# Substitutions in a minibinder against transketolase 2

The target is bacterial transketolase 2.

Target sequence: MDQKMEQLRQLAAQIRIRTIRCMESAGGGHIGGAMSIADVLAVLYGKVMSYRASDPMWLDRDRLVVSKGHSGPAVYAALSLSGFFSEELLNTLNRGGTSLPSHCDRLKTPGIDMTTGSLGQGISCACGIAKALQTRNCASWVYVIMGDGELQEGQVWEAVQFAAHQRLDHLIIFVDNNKRQLDGTLEEICNPFDLEEKFRAFGCSCRKVNGYMVEEIDQAIAAEKEAAGRPGVIILDTYKGIGCDFAEKASFNHFMTITKEEADAAEIEILRRLKQGIVAKEEAYV

Starting minibinder: GPDPDEYVLYVYENSKGQTAVRIASPMPTLSDEVVRRMQDFADILREEGFANVVFSAKEQRIYVS

Predicted structure:
């Protein structure tokens, strides 16, 4: 089997564990949305992105914008595991004077390319960055991770149309499609319709993958980079809390307090699933 | 009531073919926090490669060329 894919599965497990510990040290967090992007972060930082941890502002680096404001701890876990800063810093999440605020801030945290704010703004920022790089003929890639809830914001669709019109083919947009719960309960917000058809109608290349299979994510990125003249969209089919047993079981999968005992048990379960070659709860595989 | 720090961000091509950014706020003027965030975004756009970047809080725009 591909040794690199095994390394990425291990990295995704470590991102989950560090995220849980980071939030536990802060008393809690939005664990569900953070868990669902651990696999894409592992693929990006473990294989796909060009970066220099010791030179975070390297001019030719790839850029990542995480538009999901509550998923900052997952990004911090990925950055620390990639060498941007010491893992001990994760214990300072959201404390006074911290370099790790609850929402990512490029002026405070090494490796953060864009300060995130309210829902929907990150993709507009990513488009601006991608256009700037295109203007100076930079070969760098821009990646943006956005939540499926952000698709309610009209500014997202304006940004997607701009990206396609400008032929930003070094922009890869990930949609963390995690509001489909395998237990059959869906929160009603606004009908998204067929997301793949919508993105294609807006002029993008688009595909959907299993959002917790690192092999599928890696292959999708490679394929979308071949879509000359069009931005690429990868819809990550996943669910909130994936890989974290107590978050998967919770009736409300938003802000959760996290005890040391819960974090200890979650780490054991994440490592158990890794050894068994799975990520999702067993119900997801039927 | 309206959150003074809430805003919507549009990146688009204007009628002259130039990239532009419009900031839409529920407030009649941008809050100090929004101004700081937009100045930071303008700085990013300049660092990333636009030759000329001007943020106007009064016009609620970032102009690039």
């Amino acid at each position: 089997m591909d040794q690199k894919m095994e390394q990425l599965r291990q990295l995704a497990a470590q991102i989950r564990i560090r995220t849980i510990r980071c939030m536990e040290s802060a008393g809690g967090g939005h664990i569900g949305g953070a868990m669902s992007i651990a696999d894409v972060l592992a693929v990006l930082y473990g294989k796909v992105m060009s970066y220099r941890a010791s030179d975070p502002m390297w001019l030719d680096r790839d850029r990542l914008v995480v538009s999901k404001g509550h998923s900052g701890p997952a990004v911090y876990a990925a950055l620390s595991l990639s060498g941007f800063f010491s893992e001990e810093l994760l214990n300072t999440l959201n404390r006074g004077g911290t370099s790790l605020p609850s929402h990512c801030d490029r002026l405070k945290t090494p490796g953060i390319d864009m300060t995130t704010g309210s829902l929907g703004q990150g993709i507009s920022c990513a488009c601006g960055i991608a256009k700037a790089l295109q203007t100076r003929n930079c070969a760098s890639w821009v990646y943006v991770i956005m939540g499926d809830g952000e698709l309610q914001e009209g500014q997202v669709w304006e940004a997607v149309q701009f990206a396609a019109h400008q032929r930003l083919d070094h922009l890869i947009i990930f949609v963390d499609n995690n509001k489909r719960q395998l237990d059959g309960t869906l929160e009603e917000i606004c009908n998204p319709f067929d997301l793949e058809e919508k993105f294609r109608a807006f002029g993008c290349s688009c595909r959907k993958v299993n959002g917790y299979m690192v092999e599928e994510i890696d292959q999708a990125i490679a394929a979308e980079k071949e879509a000359a003249g069009r931005p690429g969209v990868i819809i990550l089919d996943t669910y909130k809390g994936i890989g974290c047993d107590f978050a998967e079981k919770a009736s409300f999968n938003h802000f959760m307090t996290i005890t040391k005992e819960e974090a200890d048990a979650a780490e054991i379960e994440i490592l158990r699933r890794l050894k068994q070659g799975i990520v999702a709860k067993e119900e997801a595989y039927v | 009531g309206p959150d003074p720090d809430e805003y919507v961000l549009y990146v688009y091509e204007n009628s002259k073919g130039q990239t532009a950014v419009r900031i839409a706020s529920p407030m009649p003027t941008l809050s100090d926090e929004v101004v700081r965030r937009m100045q930071d975004f303008a700085d990013i756009l300049r660092e990333e490669g636009f030759a000329n970047v001007v943020f106007s809080a009064k016009e609620q725009r970032i102009y690039v060329s």

All structures and outcomes here come from computational predictions of the binding interface, and none has been measured.

## 1. F41W

F41W, in the binder's first helix, is predicted to be severely damaging. The phenylalanine rests against target M114 and C125. Tryptophan keeps both and reaches G128 and I129, while binder E48 loses its packing against target L133. Despite the added contacts, the larger ring probably crowds this site, and the starting design remains the running best.

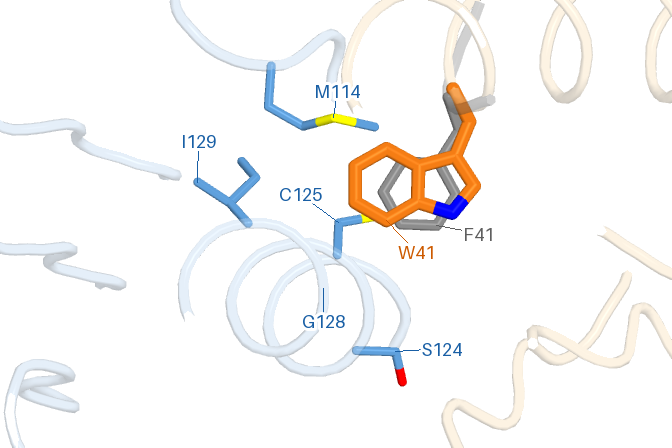
F41W beside target M114, C125, G128 and I129, with the old side chain gray, the new one orange and target residues blue. Here and below, any dashes link polar atoms that lie close in one sampled model; only those that persist from model to model count as bonds in the text.

## 2. E13K

Predicted affinity is much lower with E13K, on the binder's first strand. The glutamate hydrogen-bonds to target H165 and Q166. Lysine makes neither bond and brings its positive charge close to target K131, so repulsion likely compounds the loss.

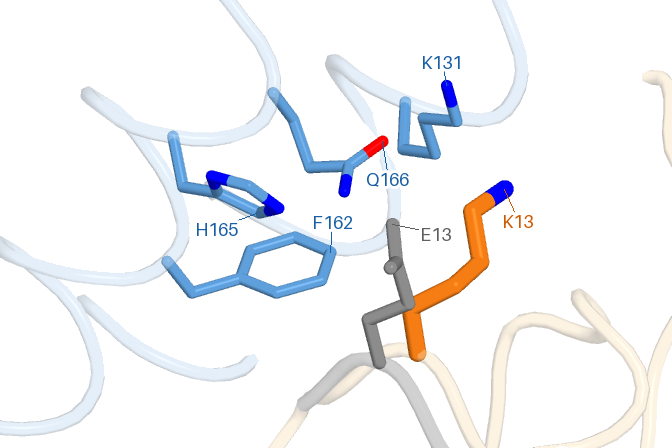
E13K with target K131, F162, H165 and Q166.

## 3. F50E

The loop substitution F50E is predicted to be damaging. The binder's phenylalanine lies against target K131 and A132, whereas glutamate leaves them for target R136. It packs there without forming a salt bridge, apparently a poor exchange for the ring's nonpolar contacts.

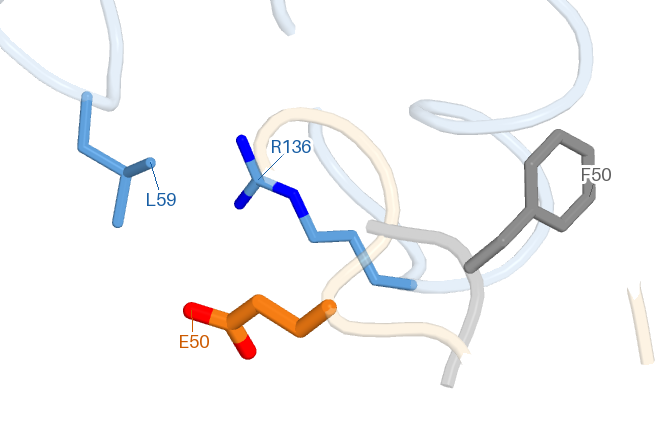
F50E near target L59 and R136, with the old binder superimposed on the new pose.

## 4. Y7Q

Y7Q, in the loop before the binder's first strand, lowers predicted affinity. Tyrosine packs against target Q121 and hydrogen-bonds to it, including through the backbone. Glutamine only grazes that residue. It has hydrogen-bonding groups of its own, so the ring may be what holds this segment in position.

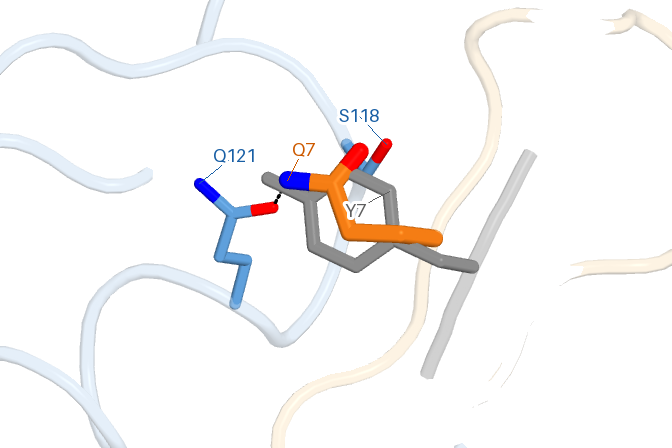
Y7Q alongside target S118 and Q121.

## 5. E13R

With E13R, predicted affinity falls far below that of the running best. The hydrogen bonds to target H165 and Q166 disappear, and arginine merely brushes F162 and Q166. Both positive replacements fare badly, which suggests that this site suits a hydrogen-bond acceptor such as the carboxylate.

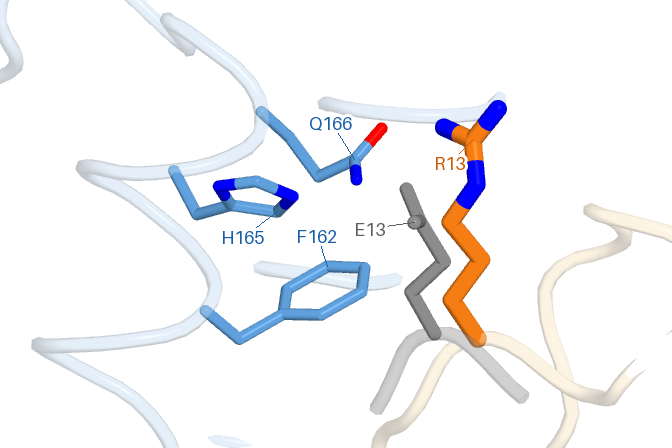
E13R with target F162, H165 and Q166.

## 6. F50W

F50W is predicted to be highly damaging. Tryptophan preserves the loop's contacts with target K131 and A132 and adds T135, while binder E48 loses contact with target L133. Taken with the glutamate variant, this suggests a preference for a nonpolar ring of limited size, although the contacts alone do not explain so large a penalty.

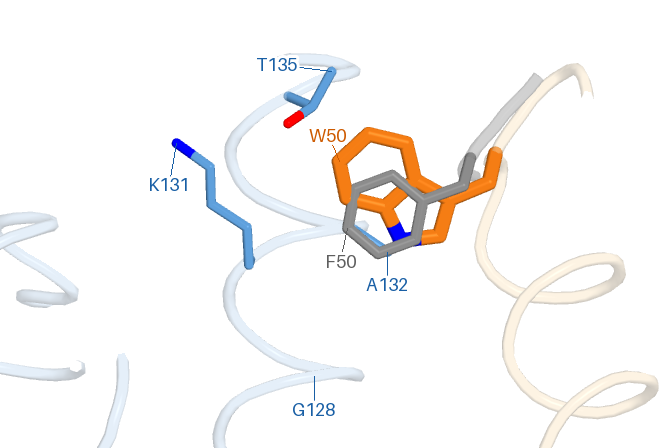
F50W against target G128, K131, A132 and T135.

## 7. I44R

In the binder's first helix, I44R gives lower predicted affinity. Arginine retains isoleucine's packing against target R106, M114 and I129, forms a salt bridge with target D113 and hydrogen-bonds to its backbone. Binder D40 also gains a backbone hydrogen bond to target R106.

However, the new charge sits near target R61, R63 and R106, and binder E48 loses both its salt bridge to R61 and its contact with L133. Repulsion from this arginine cluster plausibly outweighs the new bonds.

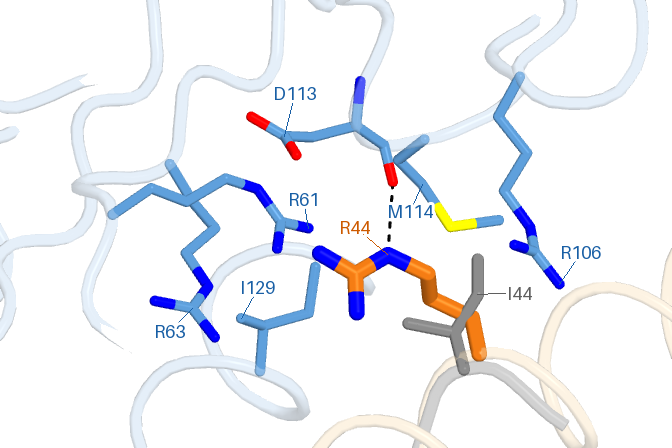
I44R among target R61, R63, R106, D113, M114 and I129.

## 8. D40Q

D40Q, a turn earlier in the same helix, is predicted to be tolerated, with essentially no change. Glutamine keeps aspartate's contact with target L107 and its hydrogen bond to T115, but gives up the packing and salt bridge with R106. Binder E48 also loses its contact with target L133. The salt bridge thus seems dispensable, but the substitution offers no gain and is not kept.

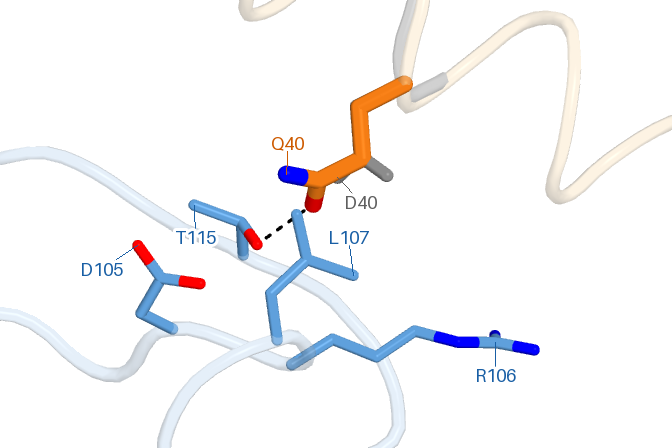
D40Q with target D105, R106, L107 and T115.

## 9. L45F

Predicted affinity is sharply lower for L45F, also in the first helix. Leucine sits against target G128, where the absence of a side chain lets the binder approach closely. Phenylalanine additionally touches target A132, but binder E48 loses its salt bridge to target R61. The rigid ring may be too bulky for such a close fit.

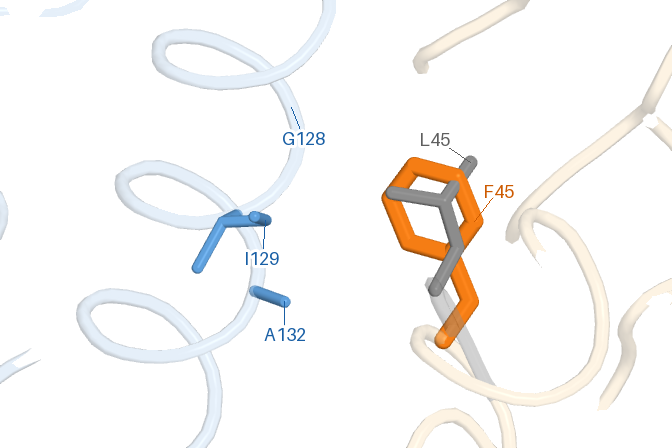
L45F facing target G128, I129 and A132.

## 10. I44Q

I44Q is predicted to be tolerated, about level with the running best. Glutamine gives up isoleucine's packing against target M114 and I129, stays against R106, and hydrogen-bonds to both R106 and the D113 backbone. Elsewhere, binder V11 gains contact with target A159, binder D40 trades packing against R106 for a backbone hydrogen bond, and binder E48 parts from target L133. Polar gains appear to balance nonpolar losses, and the running best keeps I44.

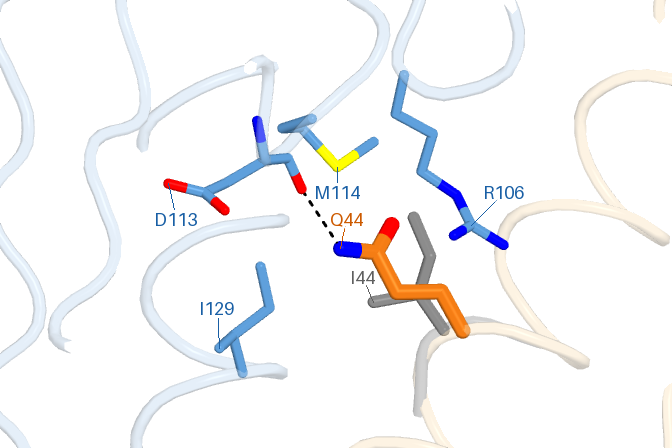
I44Q beside target R106, D113, M114 and I129.

## 11. L45G

L45G is predicted to be severely damaging. It removes the side chain that meets target G128, and the complex cannot be modelled reliably enough to describe new contacts. Glycine could both leave a cavity and destabilize the binder's helix. Leucine's intermediate size seems to suit this position better than either replacement.

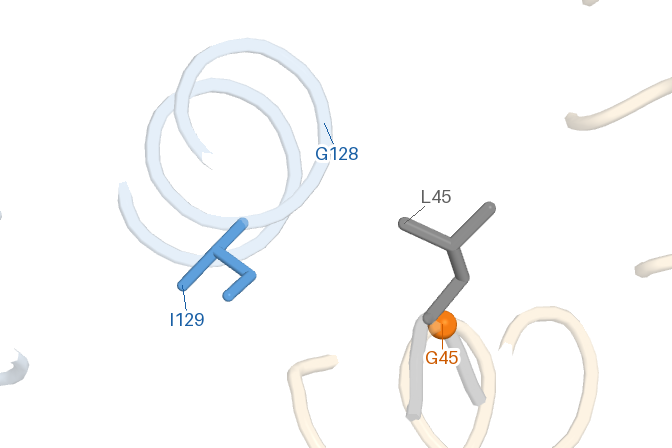
L45G opposite target G128 and I129.

## 12. V8D

V8D, on the binder's first strand, is predicted to be advantageous. Valine simply packs against target Q155, while aspartate keeps that contact and adds a hydrogen bond to it. Binder V11 also picks up target A159. These gains apparently outweigh placing a negative charge near target E153, and the variant becomes the running best.

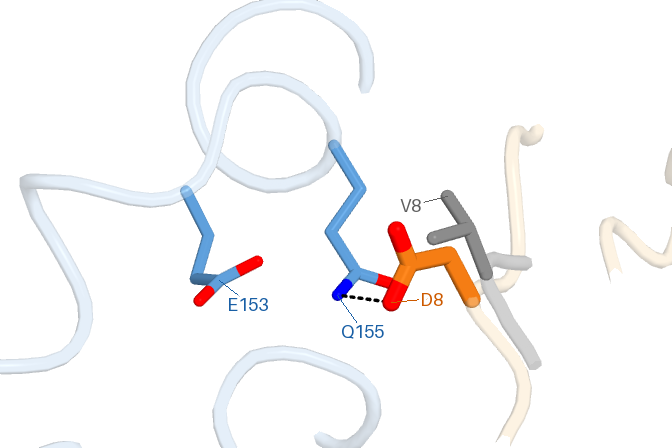
V8D with target E153 and Q155.

## 13. E13W

Added to the V8D design, E13W lowers predicted affinity. Tryptophan lies against target F162 and H165 but forfeits glutamate's hydrogen bonds to H165 and Q166. Aromatic packing may compensate in part, but every replacement tried here loses those bonds and does worse. The running best retains E13.

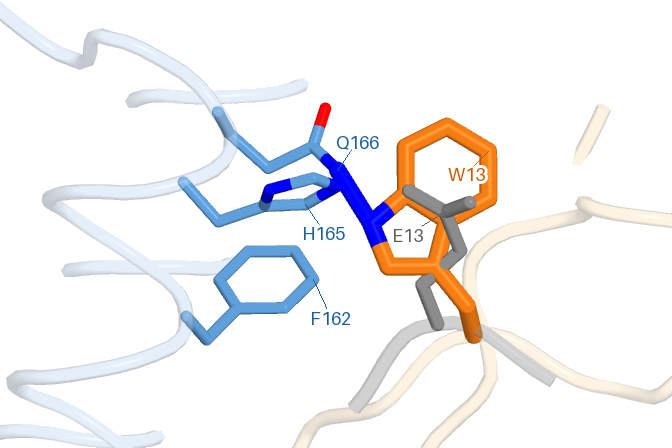
E13W next to target F162, H165 and Q166.

## 14. I44V

Predicted affinity is higher when I44V joins V8D. Valine is one carbon smaller than isoleucine and touches the same target residues, R106, M114 and I129, so the contacts do not explain the gain. It may simply fit with less strain. V8D/I44V is now the running best.

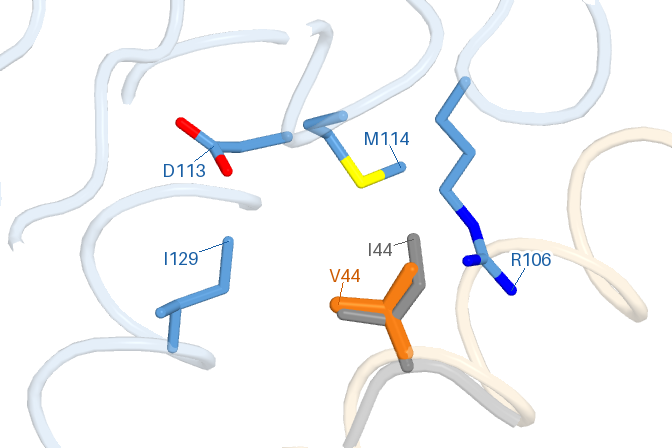
I44V with target R106, D113, M114 and I129.

## 15. V21F

On the V8D/I44V background, V21F in the binder's second strand is predicted to be advantageous. Valine makes no consistent contact with the target, whereas phenylalanine reaches G128. Binder L9 gains packing against target S124, as does binder V11 against target C127, although binder E48 loses target L133. The ring probably fills spare space and helps seat the first strand. The substitution is carried forward.

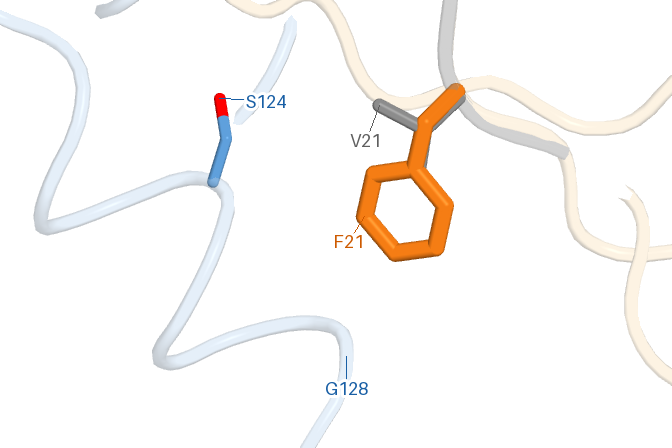
V21F near target S124 and G128.

## What this target wants from a binder

The best design overall is V8D/V21F/I44V, with much higher predicted affinity than the starting design.

Final sequence: GPDPDEYDLYVYENSKGQTAFRIASPMPTLSDEVVRRMQDFADVLREEGFANVVFSAKEQRIYVS

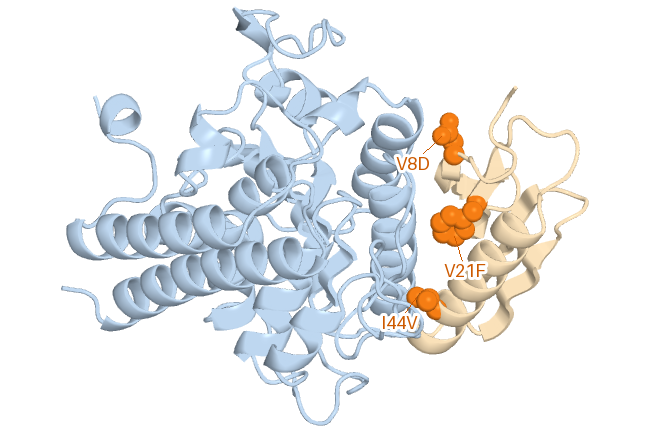
The final complex, with the target pale blue, the binder pale orange and the side chains changed by V8D/V21F/I44V as orange spheres.

Along the binder's first strand and the loop before it, the predictions favor hydrogen bonding supported by packing. That means tyrosine at position 7 against target Q121, aspartate at 8 for target Q155, and glutamate at 13 for target H165 and Q166. Between them, binder L9 makes backbone hydrogen bonds to target S124 and Q155, and binder V11 supplies nonpolar contact.

Around target M114 and the helix bearing G128 and A132, the predictions favor carefully sized hydrophobic side chains on the binder: phenylalanine at 21, 41 and 50, valine at 44 and leucine at 45. Binder D40, E47 and E48 meet the target's arginine cluster with negative charge, though position 40 also accepts glutamine.

The binder substitutions to avoid are positive charges at 13 or 44, tryptophan at 13, 41 or 50, phenylalanine or glycine at 45, and polar replacements for the rings at 7 and 50. Extra bulk is predicted to help at position 21, where the original side chain falls short of the target, and to hurt at 41, 45 and 50, where it already makes contact.